Designing a minibinder against a Bacillaceae ATP-binding protein

The target, an ATP-binding protein from Bacillaceae: MYKIDNVLNILEDQEYEFKEISGGNPRNAIKNNVAEYATAFLNNQGGRILYGITDDRKVKGFTANASLIDEIKQAIYNSLRQIQPPLSGNHYQIEFHSVYDSNSQVIEDLYVLEVVIPPSHDRKAIYFDKGRHLHIRLDGVKHTLNGNEIISFIQGKLLES

The starting design, a minibinder of 63 residues: SYTPAELARIARRVLDEYLKRYPDNPELVAELRRIKRKIEENPELWGSVSIIQDIAELVAESQ

Predicted complex (target, then binder):
Amino acid sequence: MYKIDNVLNILEDQEYEFKEISGGNPRNAIKNNVAEYATAFLNNQGGRILYGITDDRKVKGFTANASLIDEIKQAIYNSLRQIQPPLSGNHYQIEFHSVYDSNSQVIEDLYVLEVVIPPSHDRKAIYFDKGRHLHIRLDGVKHTLNGNEIISFIQGKLLES
Amino acid sequence: SYTPAELARIARRVLDEYLKRYPDNPELVAELRRIKRKIEENPELWGSVSIIQDIAELVAESQ
Repeated sequence: MYKIDNVLNILEDQEYEFKEISGGNPRNAIKNNVAEYATAFLNNQGGRILYGITDDRKVKGFTANASLIDEIKQAIYNSLRQIQPPLSGNHYQIEFHSVYDSNSQVIEDLYVLEVVIPPSHDRKAIYFDKGRHLHIRLDGVKHTLNGNEIISFIQGKLLES
Repeated sequence: SYTPAELARIARRVLDEYLKRYPDNPELVAELRRIKRKIEENPELWGSVSIIQDIAELVAESQ
């Protein structure tokens, strides 16, 4: 249950990316970064992207009606299909969770969005976003590799048993 | 940091691993073998971070 302003309980064996949605354009906020975080999880051990959660794990949510929910789902599908190698459509899950007030009553049109990225089936695969960027998880955050970091990652991923 | 010779050596190892993993894609195999020959002929010219990244991206795009 996602209760407004509460600190979210996390699963110990899961990695999370928390994104606060500020302002009136949740679709663009999600579209702009979902592929980078998904790519990073695919290059590591999978994880969950939670939109509507603050950096300190407090439940905030964002407002969406049914039409905006559909637009957001479409934006995520379109963004994730551009990752290389391609993901099957059933590799990831998209779920909108209701947010509840202090009296455990549903807050109308307020959601936390969860995007679940399981680990890659091929542990040796290396994933790139549409901009050909290599993202990984490092110390609990997304990190975009450069220069020698790319070499070290490729050696570790591909050439080490 | 890496020298061009070290990068060429790493690139050849990466190419060999990909050729082992994806033997059934003749277009990819031809491209990987072409890159390997270029590196072997002039490792100081072709040994670079960008060639290694290009190899990994080529493989990713071929899937």

The site combines a helix near the target's C terminus, carrying I150, I151, I154, Q155, L158 and L159, with loops that supply Q84, P85, D122, K124, F128 and R132. The binder's first helix lies along the target helix, while its third reaches both that helix and the loops. Every structure and outcome here reflects a computer model's view of the interface rather than a laboratory measurement.

1. Problem: What happens when the starting design receives Y2->W, A60->V and E61->S? Solution: The mutant is predicted to destabilize the complex greatly. Originally, binder Y2, in the opening loop, rests on target N148 and I151 and hydrogen bonds to Q155. In the third helix, binder A60 meets target Q84, P85 and F128, and binder E61 forms a salt bridge with target R132. The mutant cannot be placed reliably. Added bulk or lost polar bonds could be responsible, but no edit can be singled out.

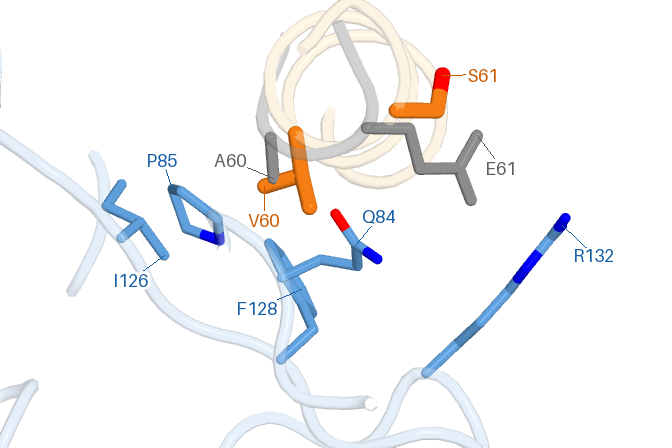
Binder edits A60->V and E61->S overlaid on the earlier pose, with old side chains gray, new ones orange and target residues, including Q84, P85, F128 and R132, blue. Only one of the repeated predictions is pictured each time, with dashes for its possible hydrogen bonds; the text follows the consensus of the predictions, so the two can differ.

2. Problem: How does the first helix take I10->R and Y18->R? Solution: This pair is predicted to destabilize the complex severely. Binder I10 ordinarily lies against target I151 and Q155, and binder Y18 against target L158. With both arginines, no dependable arrangement emerges. Charged groups probably suit this largely nonpolar surface poorly, although their separate effects are unknown.

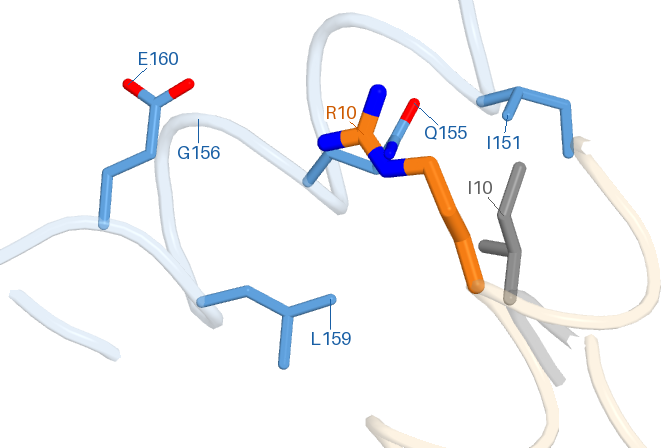
Binder edit I10->R overlaid on the earlier pose, near target I151, Q155 and L159.

3. Problem: What does V14->A do in the same helix? Solution: It is predicted to destabilize the complex. Binder V14 nestles against target L158 and L159, which alanine only grazes, and binder E17 also loses touch with target L159. Valine's extra methyl groups appear to fill useful space beside these leucines.

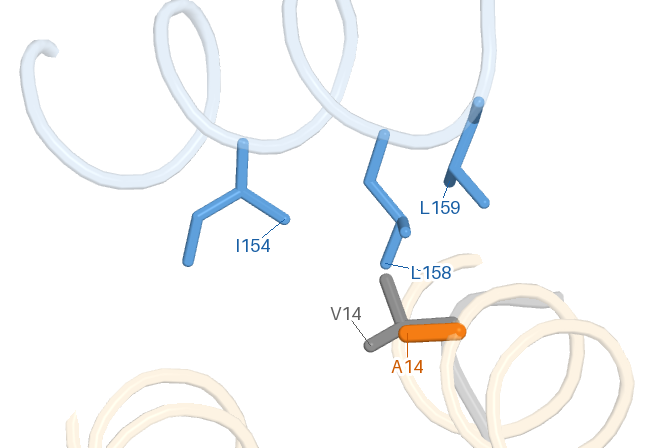
Binder edit V14->A with target I154, L158 and L159.

4. Problem: What follows from E27->D in the second helix? Solution: Predicted stability is essentially unchanged, and the edit is not kept. Neither side chain makes lasting contact with the target, so shortening this one while preserving its charge probably changes little at the interface.

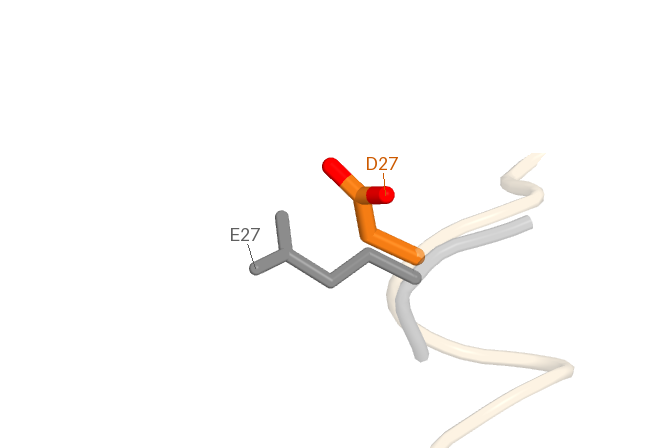
Binder edit E27->D, with no target residue close enough to draw.

5. Problem: How do E17->Q in the first helix and A56->K in the third fare together? Solution: They are predicted to destabilize the complex greatly. Beforehand, binder E17 leans on target L158 and L159, and binder A56 on target F128. Afterward, the binder's placement is uncertain. A long, charged lysine may not fit where alanine meets the aromatic ring, but the glutamine could also contribute.

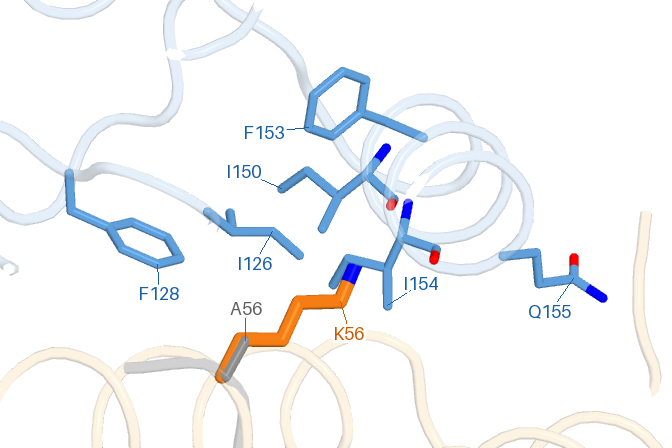
Binder edit A56->K overlaid on the earlier pose, near target I126, F128, I150 and I154.

6. Problem: What is the effect of Y2->V, L7->K and Y22->H? Solution: The combination is predicted to destabilize the complex sharply. Binder Y2 and first-helix L7 normally both cover target I151, while binder Y22, in a loop, just brushes target D122. The mutant has no trustworthy fit to inspect. Plausible costs include thinner nonpolar cover for target I151 and loss of the tyrosine's hydrogen bond to target Q155.

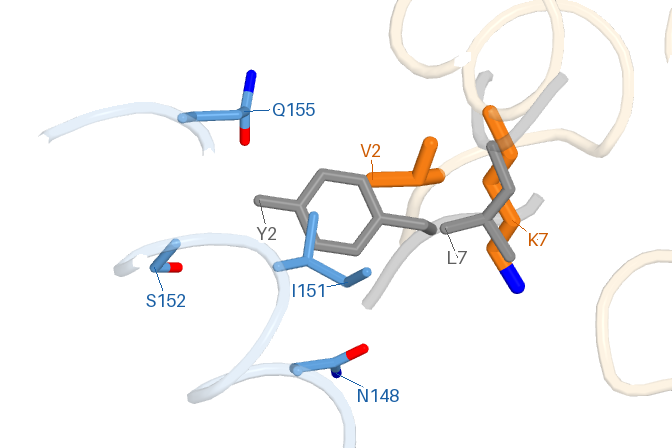
Binder edits Y2->V and L7->K overlaid on the earlier pose, near target N148, I151, S152 and Q155.

7. Problem: What comes of replacing two tyrosines, through Y18->L and Y22->F? Solution: The edits are predicted to destabilize the complex. Binder Y18 starts against target L158 and binder Y22 at the fringe of target D122, but their replacements cannot be positioned with confidence. Nonpolar character alone seems insufficient here, and the ring at binder position 18 or either hydroxyl may matter.

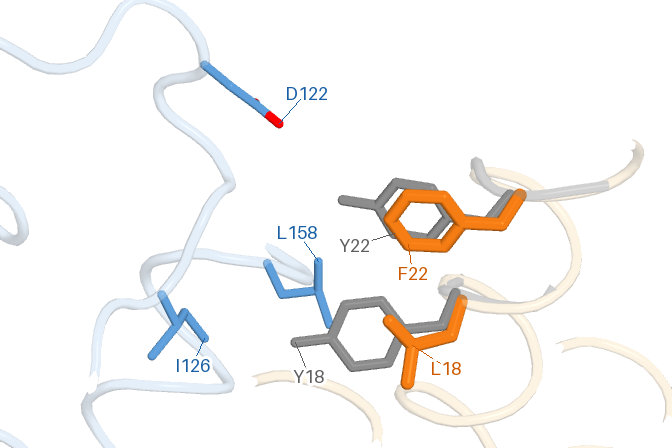
Binder edits Y18->L and Y22->F overlaid on the earlier pose, near target D122, I126 and L158.

8. Problem: What happens when R21->E reverses a charge in the first helix? Solution: The complex is predicted to be about as stable as before, so the starting design remains the best design so far. Binder R21 forms a salt bridge with target D122, whereas glutamate puts a like charge beside it. Both touch target K124. New contacts may compensate: binder E17 pairs with target K124, binder Y22 hydrogen bonds to target D122, and binder V14 reaches target I154.

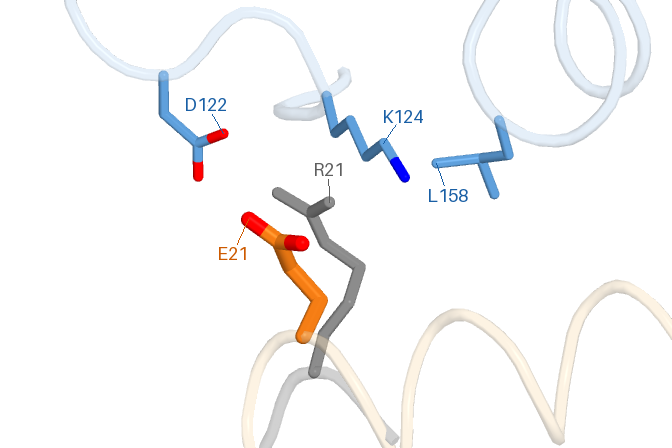
Binder edit R21->E with target D122, K124 and L158.

9. Problem: How does the third helix take I52->V and D54->N? Solution: The mutant is predicted to stabilize the complex and becomes the best design so far. Binder I52 touches target I151, while the smaller valine meets both I151 and I154. Binder position 54 loses its charge but has no persistent target contact in either form. A closer nonpolar fit may explain the gain, though neither edit is tested alone.

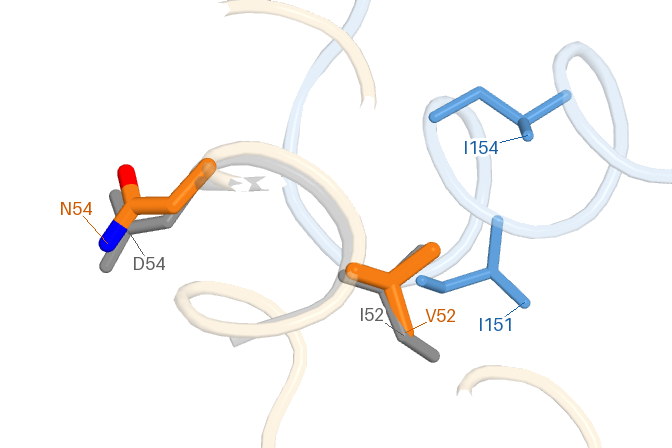
Binder edits I52->V and D54->N with target I151 and I154.

10. Problem: What do R13->M, E57->H and A60->K do to this design? Solution: Together they are predicted to destabilize the complex greatly. Before the edits, binder R13 rests on target L159, binder E57 touches target F128 and forms a salt bridge with R132, and binder A60 sits among target Q84, P85 and F128. No reliable arrangement remains. Crowding by lysine is one possible cause, inseparable here from the other edits.

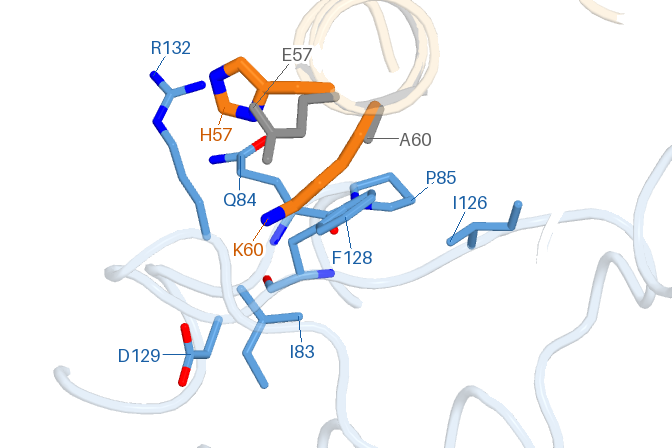
Binder edits A60->K and E57->H overlaid on the earlier pose, near target Q84, P85, F128 and R132.

11. Problem: What results from A5->E, I51->V and Q53->V? Solution: These edits are predicted to stabilize the complex, and all are carried forward. Binder positions 5 and 51 make no sustained target contact before or after. In the third helix, binder V53 keeps glutamine's contact with target I150 but gives up its hydrogen bond to the backbone of target R132. Binder V52 also loses target I154, so both interactions seem dispensable. A compact nonpolar group may suit target I150, but the gain belongs to the edits as a set.

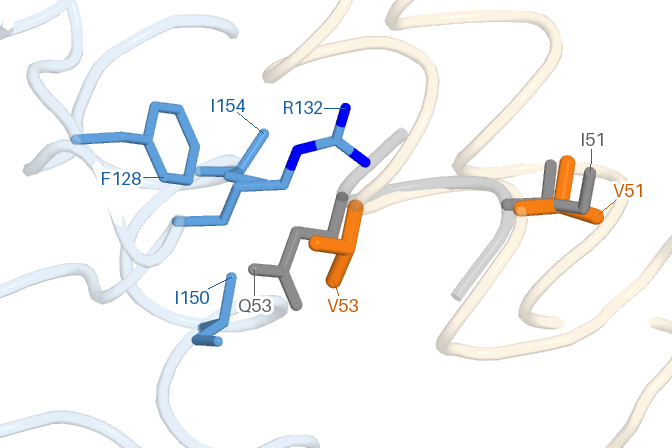
Binder edits Q53->V and I51->V with target F128, R132, I150 and I154.

12. Problem: What does Q63->E do at the binder's C terminus? Solution: It is predicted to destabilize the complex. Glutamate preserves glutamine's contact with target P85 but brings a negative charge close to target D122. Since the two side chains have similar shapes, the added charge is the likely cost.

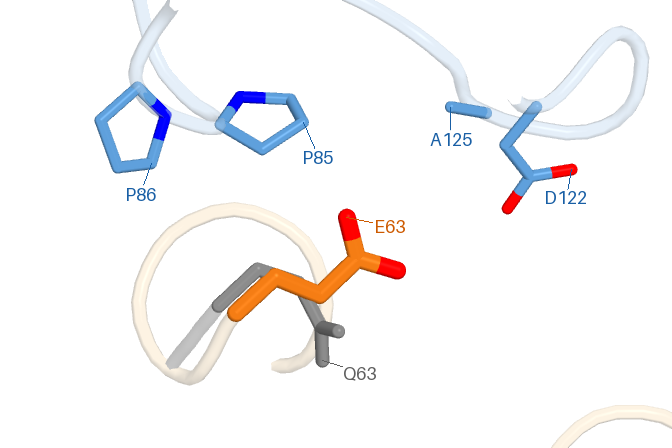
Binder edit Q63->E with target P85, P86 and D122.

13. Problem: How does A60->S fare in the third helix? Solution: This single edit is predicted to destabilize the complex severely. Serine retains alanine's contacts with target Q84 and P85 and adds a hydrogen bond to the backbone of target I126, but loses target F128. The new bond apparently cannot repay the lost packing and the cost of taking a hydroxyl out of water.

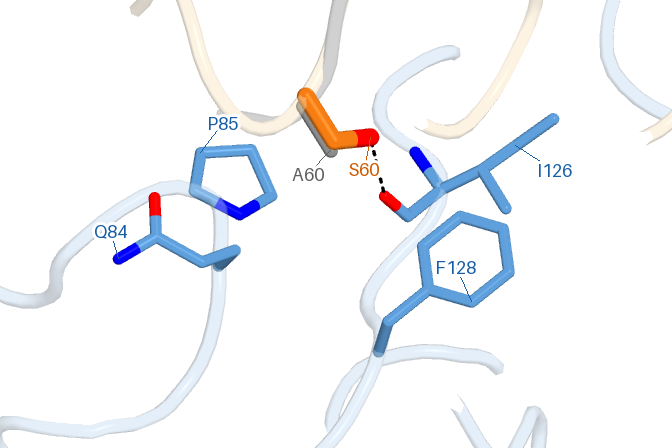
Binder edit A60->S with target Q84, P85, I126 and F128.

14. Problem: What about A60->T? Solution: Threonine is also predicted to destabilize the complex greatly. Of alanine's partners, it keeps only target P85. Binder V53 shifts from target I150 to F128, binder E61 loses its salt bridge to target R132, and binder Q63 leaves target P85. The branched, polar side chain seems to unseat the helix, suggesting, along with serine, that this spot favors something both small and nonpolar.

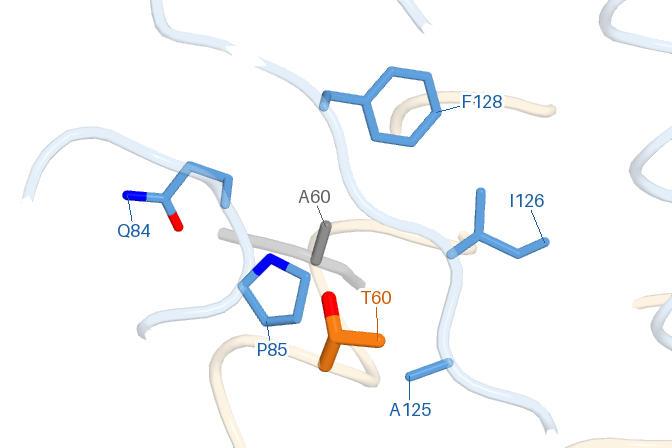
Binder edit A60->T with target Q84, P85, I126 and F128.

15. Problem: What happens when Q63->K gives the terminal side chain a positive charge? Solution: The mutant is predicted to destabilize the complex. Lysine touches target P85 as glutamine does and gains a salt bridge with target D122, so the contacts do not explain the result. With both charges faring worse, this position may prefer a neutral side chain.

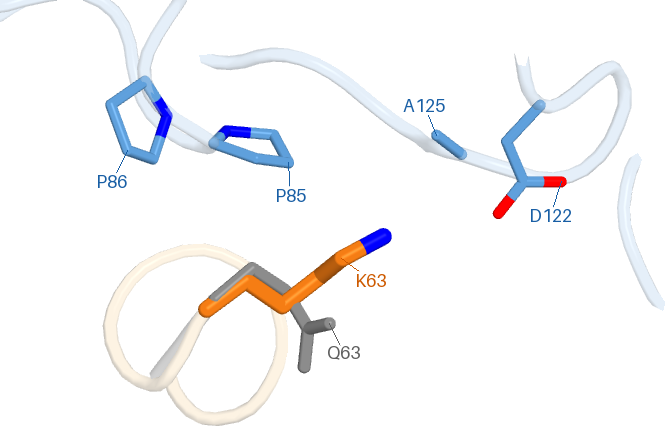
Binder edit Q63->K with target P85, P86 and D122.

16. Problem: What is the effect of E57->V in the third helix? Solution: The edit is predicted to stabilize the complex and is kept. Both glutamate and valine lie against target F128 and R132, but valine gives up the salt bridge to R132. Its nonpolar surface may better match the aromatic ring and the arginine's hydrocarbon stem, while binder E61 still supplies a countercharge.

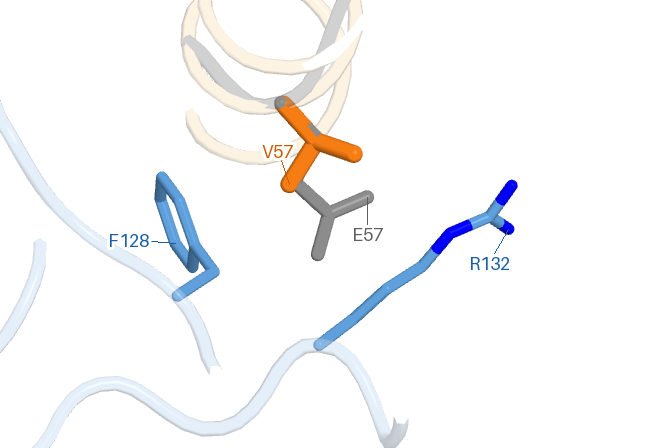
Binder edit E57->V with target F128 and R132.

The best design overall carries A5->E, I51->V, I52->V, Q53->V, D54->N and E57->V. Its interface is modelled with confidence, and its complex is predicted to be far more stable than the starting one.

The final sequence: SYTPEELARIARRVLDEYLKRYPDNPELVAELRRIKRKIEENPELWGSVSVVVNIAVLVAESQ

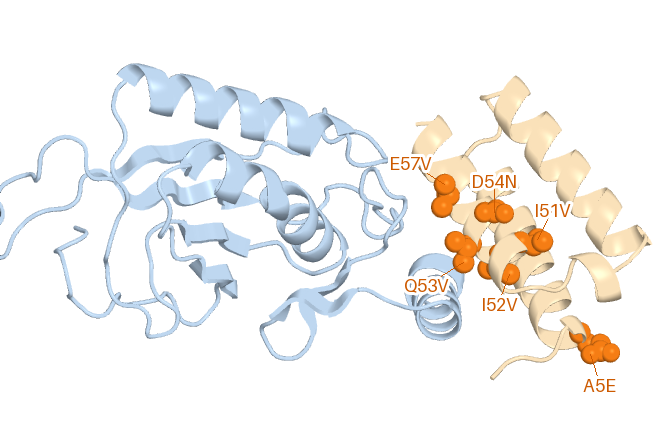
The whole final complex, with the target pale blue, the binder pale orange and side chains that differ from the start as orange spheres.

What does this target want from a binder? The predictions favor nonpolar cover along its helix: binder Y2, L7, I10, V49 and V52 around target I151, and binder V14 and Y18 against target L158. Valine serves better than alanine at binder position 14, while the evidence for the others comes from contacts or combined edits. Toward the target loops, the predictions favor compact nonpolar side chains, with binder V53 on target I150 and binder A56, V57 and especially A60 around target F128.

Polar contacts complete the modelled interface. Binder Y2 hydrogen bonds to target S152 and Q155, binder E61 pairs with target R132, and the apparently replaceable binder R21 pairs with target D122. The predictions disfavor polar or larger replacements at binder position 60, either charge at 63 and, less certainly, positive charges at 7, 10, 18 and 56. An added hydrogen bond or salt bridge does not by itself ensure a more stable predicted complex.